# Reshaping a nanobody against a DUF771 protein

The surface covered by this nanobody was a patch of helices and adjoining loops on a DUF771 domain-containing protein from Bacilli. It offered aromatic and aliphatic side chains interspersed with asparagines, lysines and glutamates.

Target sequence: MVQILEVSVPIQIPENFVLVEKNEYRKLKENELLGSTWDMKDLRRKLKNMSSSSIKSKLLYPNQKFLDVKNGGFVKYPSGRGSDWRFGALKMANYIEENWSELMTKDDGISSKNK

Starting nanobody sequence: QVQLQESGGGLVQPGGSLRLSCAASGFIFDVSIMNWVRQAPGEGREWVSSINNDGSRTYYADSVKGRFTIARDNVKNTLYLLMDSLKSDDTAVYYCARGGPYPVDKIETYKSWGQGTQVTVSS

Here is the predicted structure of the unmutated complex.
Amino acid sequence: MVQILEVSVPIQIPENFVLVEKNEYRKLKENELLGSTWDMKDLRRKLKNMSSSSIKSKLLYPNQKFLDVKNGGFVKYPSGRGSDWRFGALKMANYIEENWSELMTKDDGISSKNK
Amino acid sequence: QVQLQESGGGLVQPGGSLRLSCAASGFIFDVSIMNWVRQAPGEGREWVSSINNDGSRTYYADSVKGRFTIARDNVKNTLYLLMDSLKSDDTAVYYCARGGPYPVDKIETYKSWGQGTQVTVSS
Repeated sequence: MVQILEVSVPIQIPENFVLVEKNEYRKLKENELLGSTWDMKDLRRKLKNMSSSSIKSKLLYPNQKFLDVKNGGFVKYPSGRGSDWRFGALKMANYIEENWSELMTKDDGISSKNK
Repeated sequence: QVQLQESGGGLVQPGGSLRLSCAASGFIFDVSIMNWVRQAPGEGREWVSSINNDGSRTYYADSVKGRFTIARDNVKNTLYLLMDSLKSDDTAVYYCARGGPYPVDKIETYKSWGQGTQVTVSS
């Protein structure tokens, strides 16, 4: 018969460190983007200068009605003359993270097929 | 790893109400479009409802409009479907689903699916 001994061992946290939950750590890192606004140049830089045409076709236009700031989203779509793109940086960064594979897929008909 | 776990299904009389919940993890919930889809016995999947990332915009299939309410809690990472005035035609397995960057009426493009929860409306 195998006996099992349960013990409790305190783990000391060094003075220069704190213990945080993973979700709280993610929120702290995201706070750098809170309140920030990106333009298309910023967005392209985050995507290693991916073409704006690819970003628009794969990520921005297919779901415009959900992403548009007019409808509670985080993307300001150009209204025409002299108008520029604007993005809520935090929400856009998170959206890119969630849709990375679709964004990185070549425009070969699979991802663009549903536009 | 992405997980979607539905709960709250059950047996209910016509005219009754149920609240479905979907606990989500493994992805960034508050930038994801979330959806409910149902499948009646022997039928294909039918889109039911969609909600945008902050909950400010909701869509419903005509068959459920005015009776069902989709909602989300981005603090608890939970999606809800409040079902009122239930009919026998609402009997189905209800799935929670994560949308991609595509239109919500294209359910074949959805990225993740839960296992489903059974709703049965029967007198």

All structures and outcomes described here were predicted by computer, and none was measured. Residues are numbered sequentially along each chain, not by an antibody convention, and the three binding loops are called CDR1, CDR2 and CDR3. Each variant made one swap in the reference, meaning the best design so far, and was compared with it.

## 1. Pro103 to Phe

Pro103 in CDR3, which only grazed target Pro62 and Asn63, was changed to Phe. The swap was computed to be unfavorable. No reliable binding pose emerged, so any explanation is tentative, but the rigid proline ring may have helped shape the loop.

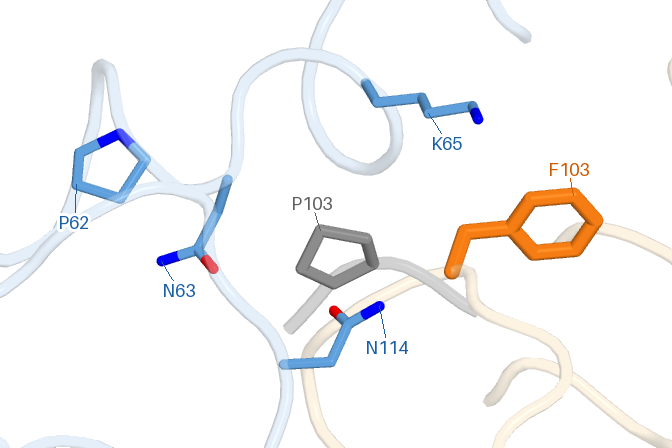
Binder Pro103 to Phe, with the old side chain in gray, the new one in orange, and target Pro62, Asn63, Lys65 and Asn114 in blue. Each close-up shows one of several predicted models, with close polar atoms joined by dashes; the discussion ignores those that don't recur across predictions.

## 2. Lys111 to Arg

Arg replaced CDR3 Lys111, which formed a salt bridge with target Glu102 and hydrogen bonds to target Asn99 and the Glu98 backbone. This was expected to reduce affinity. The variant could not be placed confidently on the target. Although the charge was preserved, the broad guanidinium group perhaps fitted poorly among partners arranged around a compact amine.

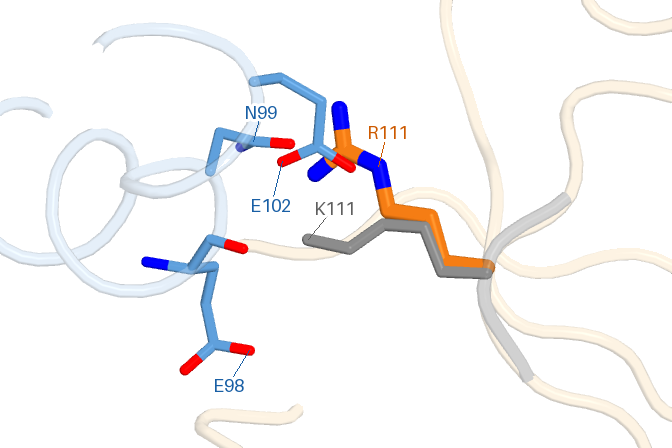
Binder Lys111 to Arg, laid onto the earlier design's pose, with target Glu98, Asn99 and Glu102.

## 3. Asp54 to Ser

In CDR2, Asp54 made marginal contact with target Gly72 and was swapped for Ser. The change was computed to be strongly favorable, and this variant became the reference.

Ser54 lay against Gly72 and hydrogen-bonded to its backbone. A hydroxyl can donate a hydrogen bond whereas a carboxylate cannot, and it costs less to strip of water, which probably suited this loop. Neighboring contacts also shifted: binder Ser56 and Arg57 lost hydrogen bonds to target Asn71, while Arg57 settled against target Phe66, near the like charge of target Lys65.

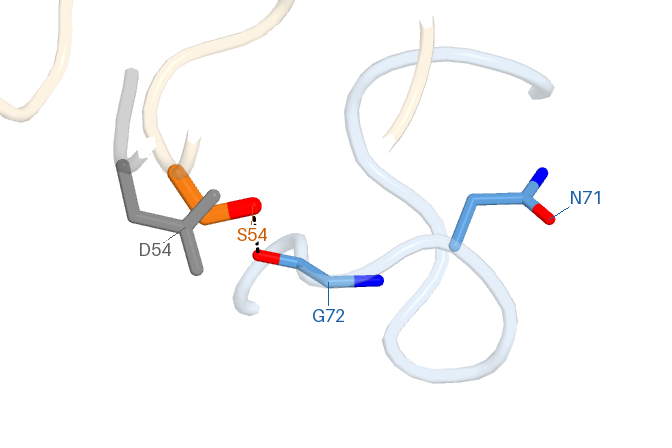
Binder Asp54 to Ser, with target Asn71 and Gly72.

## 4. Asn53 to Gln

Asn53 of CDR2, resting against target Phe74, was lengthened to Gln. The swap was expected to reduce affinity sharply. Gln53 still met Phe74, but target Phe66 lost its contact with binder Arg57 and its backbone hydrogen bond with binder Asn52. The extra length may have displaced CDR2, even though binder Ser56 regained its bond to target Asn71.

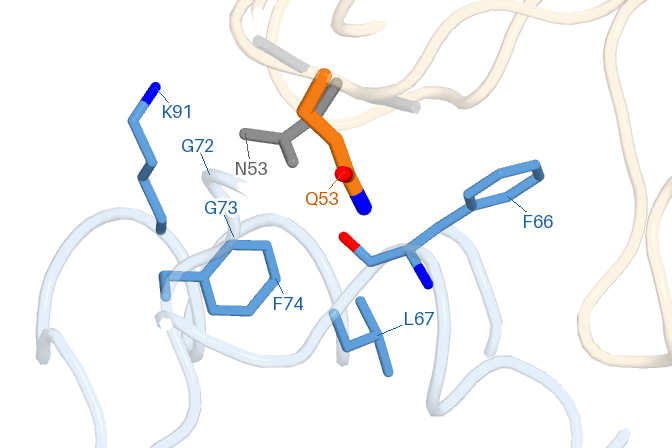
Binder Asn53 to Gln, with target residues including Phe66, Gly72 and Phe74.

## 5. Ser50 to Tyr

Tyr was introduced in place of Ser50, a CDR2 residue touching target Phe66. The result was computed to be highly unfavorable, with no dependable pose. A large aromatic ring probably lacked room where a small serine already reached the target.

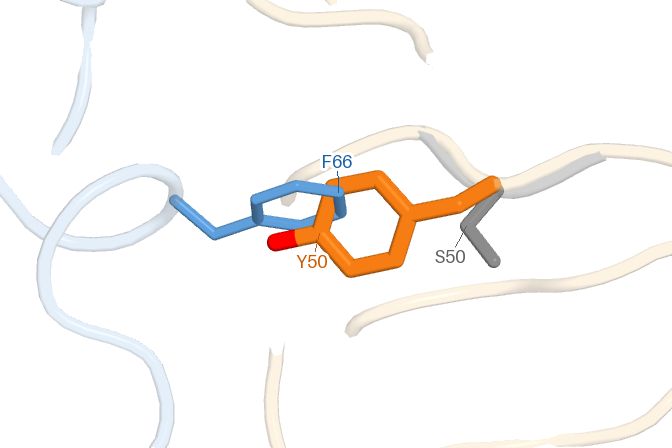
Binder Ser50 to Tyr, superimposed on the earlier design's pose, with target Phe66.

## 6. Ser56 to Arg

Ser56 in CDR2 lightly brushed target Asn71 and Gly72 before it was changed to Arg. This swap was expected to enhance affinity and was carried forward alongside Ser54. Arg56 packed against both target residues, and binder Arg57 gained contact with target Lys65. The longer side chain plausibly covered loop surface that serine could hardly reach.

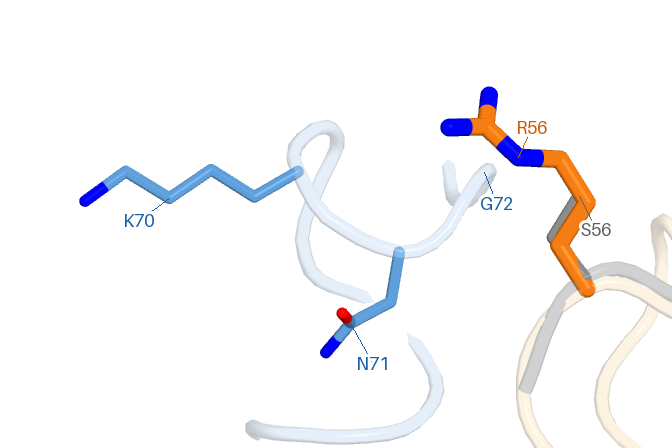
Binder Ser56 to Arg, with target Lys70, Asn71 and Gly72.

## 7. Pro101 to Leu

Leu replaced CDR3 Pro101, which touched target Asn99 and Glu102 and made a backbone hydrogen bond to target Lys106. Computed to be favorable, the swap joined the reference.

Leu101 still touched those residues and also reached target Leu59, Tyr95 and Leu103, while its backbone now bonded to Glu102. Filling this hydrophobic patch probably outweighed losses elsewhere, including a hydrogen bond between the backbone of binder Val104 and target Asn63.

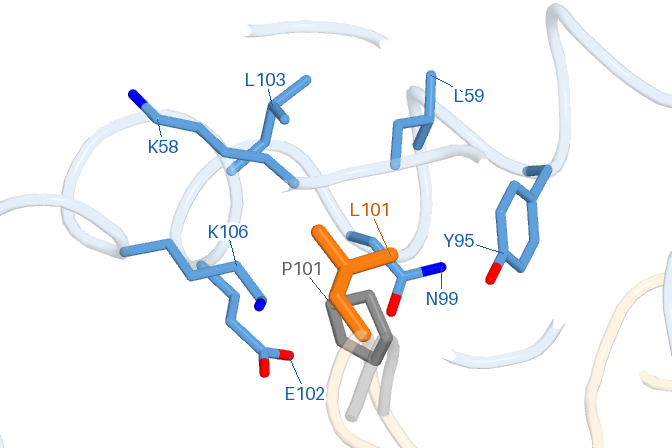
Binder Pro101 to Leu, with target residues including Leu59, Tyr95, Glu102 and Leu103.

## 8. Phe27 to His

Phe27 of CDR1, in only faint contact with target Glu98, was exchanged for His. The exchange was expected to reduce affinity greatly, and the pose became uncertain. So slight a contact does not explain the result. Phenylalanine may instead have supported the fold of CDR1 in a way that the more polar histidine could not.

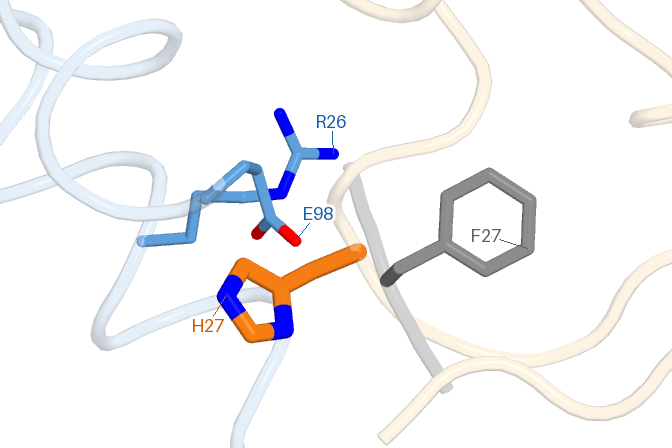
Binder Phe27 to His, laid onto the earlier design's pose, with target Arg26 and Glu98.

## 9. Pro103 to Phe in the updated reference

Binder Pro103, by now packed against target Pro62, was again changed to Phe. In this background the swap was computed to be strongly unfavorable. Phe103 found no consistent target partner. New hydrogen bonds appeared elsewhere, but binder Ile33, Ser50 and Tyr59 lost contact with target Asn63, Phe66 and Lys65, respectively, suggesting that the nanobody had shifted in its seat.

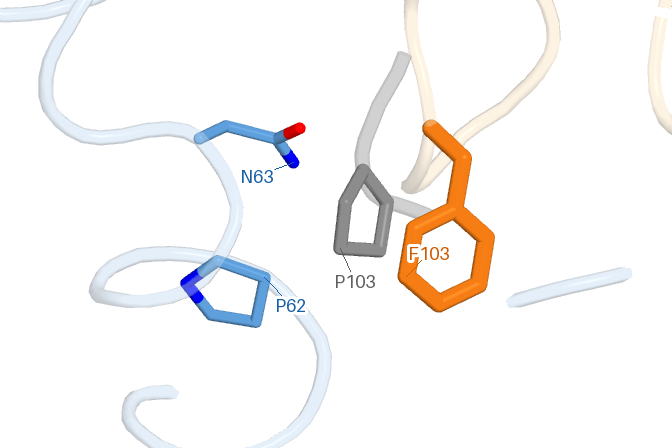
Binder Pro103 to Phe, with target Pro62 and Asn63.

## 10. Pro103 to Leu

The same CDR3 proline, lying against target Pro62, was next replaced by Leu. A large reduction in affinity was expected. Leu103 merely skimmed target Asn63 and Phe66, while binder Ile33 and Ser50 lost their packing and binder Asn52 lost its bond to the Phe66 backbone. Hydrophobicity alone apparently could not substitute for proline's shape.

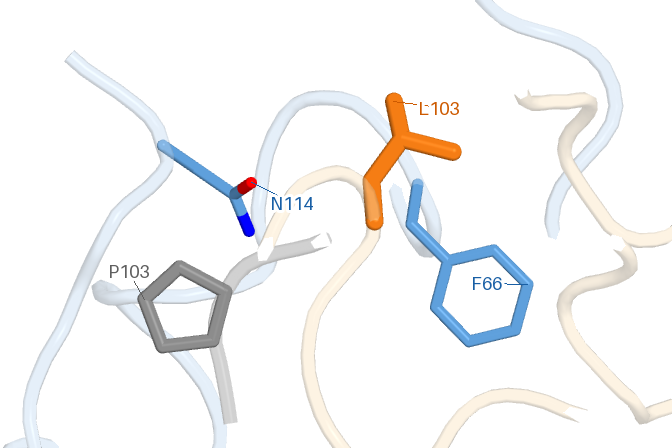
Binder Pro103 to Leu, with the old binder laid onto the new pose beside target Phe66 and Asn114.

## 11. Arg57 to Ile

Arg57 in CDR2, which lay across target Phe66 and Asn71, was swapped for Ile. The change was computed to be roughly neutral and was not adopted. Ile57 kept both contacts, although binder Tyr59 parted from target Lys65. The positive charge therefore seemed dispensable here.

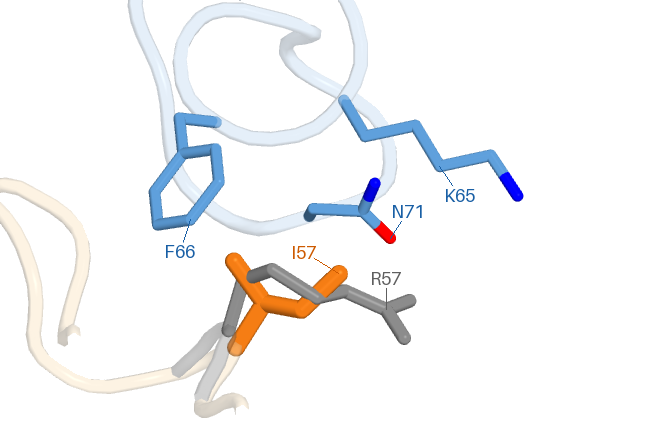
Binder Arg57 to Ile, with target Lys65, Phe66 and Asn71.

## 12. Asn53 to Phe

Phe took the place of binder Asn53, the CDR2 neighbor of target Phe74. This variant was computed to be very unfavorable. The ring reached target Phe66, Leu67 and Tyr95 as well as Phe74, yet binder Asn52 lost its bond to the Phe66 backbone and binder Arg57 its Phe66 contact. Gln had brought the same losses, suggesting that extra bulk here pried CDR2 out of position.

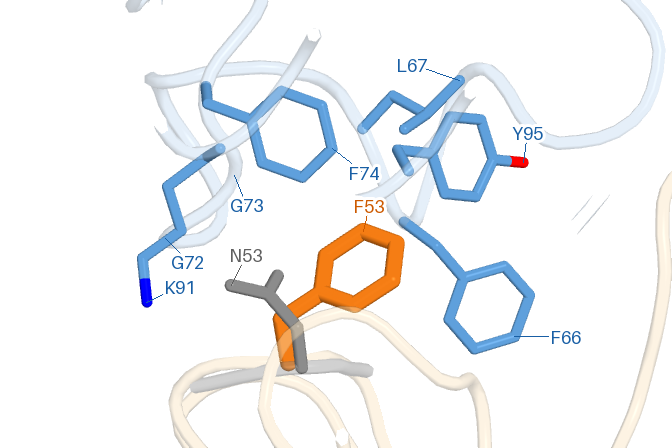
Binder Asn53 to Phe, with target residues including Phe66, Leu67, Phe74 and Tyr95.

## 13. Val104 to Leu

Val104 of CDR3, seated against target Phe66, was enlarged to Leu. The swap was expected to reduce affinity substantially. No trustworthy pose was obtained, but the fit beside Phe66 may have depended on valine's shorter, beta-branched shape.

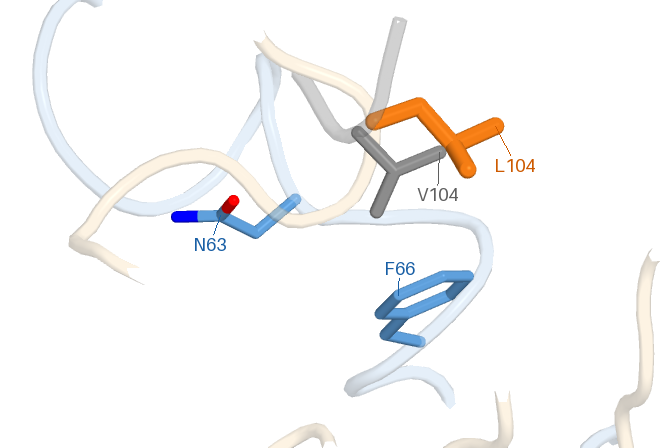
Binder Val104 to Leu, with target Asn63 and Phe66.

## 14. Ile51 to Leu

Ile51 in CDR2 scarcely reached target Phe66 and was changed to its isomer Leu. Affinity was expected to stay about the same, and the reference kept Ile. Leu51 made no persistent contact with the target, consistent with a position that contributed little directly to the interface.

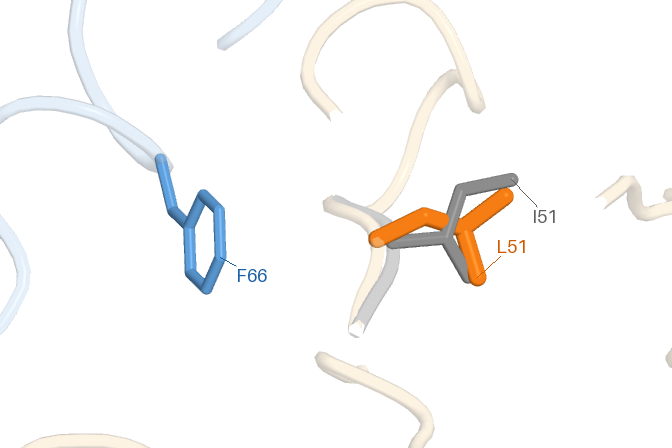
Binder Ile51 to Leu, with target Phe66.

## 15. Pro103 to Tyr

Tyr was substituted for binder Pro103 at its contact with target Pro62. The swap was computed to be unfavorable. Tyr103 retained that contact, the backbone of binder Gly100 bonded to target Asn63, and binder Lys111 regained packing with target Glu102. These contacts do not account for the decline, which may again have reflected the loss of proline's backbone constraint.

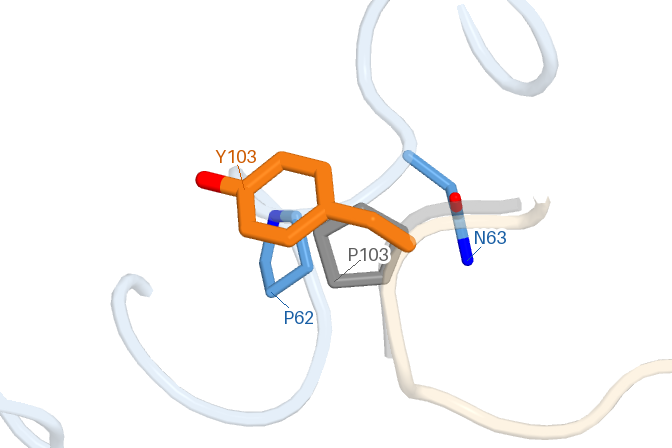
Binder Pro103 to Tyr, with target Pro62 and Asn63.

## 16. Arg57 to Gln

Binder Arg57, in contact with target Phe66 and Asn71, was changed to Gln. Little change in affinity was expected, so Arg stayed. Gln57 preserved both contacts and added a hydrogen bond to Asn71, which perhaps only replaced one with water. As with Ile, packing appeared to matter more than charge.

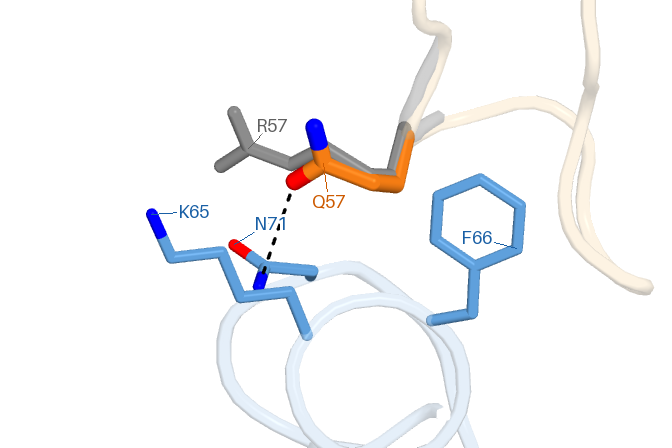
Binder Arg57 to Gln, with target Lys65, Phe66 and Asn71.

## 17. Tyr59 to Trp

Trp replaced Tyr59, a CDR2 residue leaning on target Lys65 and Phe66. The larger ring was computed to be markedly unfavorable. It kept both partners, but binder Ser50 and Arg57 lost contact with Phe66, and binder Ile33 with target Asn63. The indole probably held these residues away from the surface.

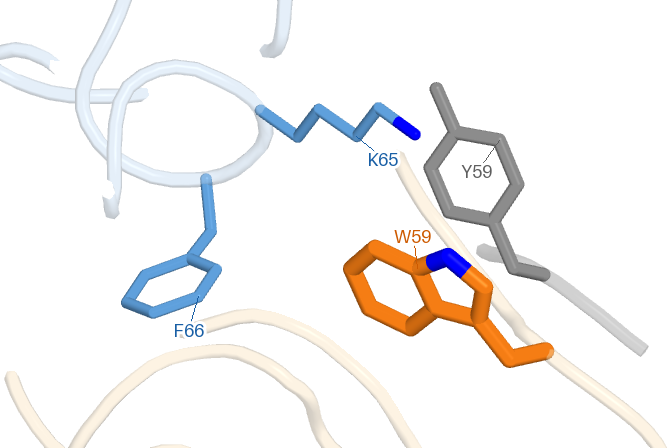
Binder Tyr59 to Trp, with target Lys65 and Phe66.

## 18. Asn52 to Asp

Asn52 in CDR2, which packed against target Phe66 and hydrogen-bonded to the backbones of target Phe66 and Asn71, was changed to Asp. This was expected to reduce affinity severely, and no clear pose was found. Despite its similar shape, Asp lacks the amide donor and probably brought a negative charge up against backbone carbonyls.

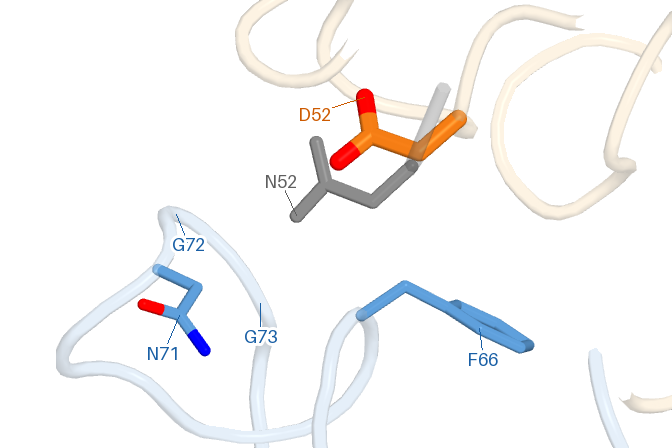
Binder Asn52 to Asp, with target Phe66, Asn71, Gly72 and Gly73.

## The final design

The best design combined Asp54 to Ser, Ser56 to Arg and Pro101 to Leu. Together these swaps were computed to be strongly favorable relative to the start, and the interface was predicted with confidence.

Final nanobody sequence: QVQLQESGGGLVQPGGSLRLSCAASGFIFDVSIMNWVRQAPGEGREWVSSINNSGRRTYYADSVKGRFTIARDNVKNTLYLLMDSLKSDDTAVYYCARGGLYPVDKIETYKSWGQGTQVTVSS

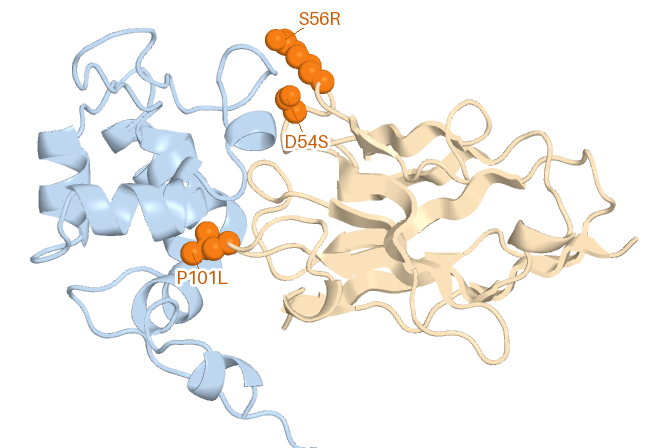
The whole final complex, with the target in pale blue, the binder in pale orange and the side chains that differ from the start as orange spheres.

## What this target wants from a binder

The predictions favored a close fit around target Phe66, supplied by binder Ile33, Ser50, Asn52, Arg57, Tyr59 and Val104. Along the target loop bearing Asn71 and Gly72, they favored neutral hydrogen-bonding side chains at binder positions 52 and 54 and the long reach of Arg at 56. Binder position 57 accepted Arg, Ile or Gln about equally.

On the helices, the models preferred binder Leu101 against the hydrophobic patch of target Leu59, Tyr95 and Leu103, and binder Lys111 beside target Glu98 and Asn99. Binder Ile28 and Val31 added packing, while binder Asp30 and Arg98 formed salt bridges with target Lys91 and Glu98, respectively, although no swap tested these four positions.

The predictions argued against extra bulk at binder positions 50, 53, 59 and 104, against Asp at 52 or 54, and against giving up Pro103 or exchanging Phe27 for His. Additional contacts did not by themselves make a better design: the favored side chains reached more of the target while keeping the fit around its Phe66.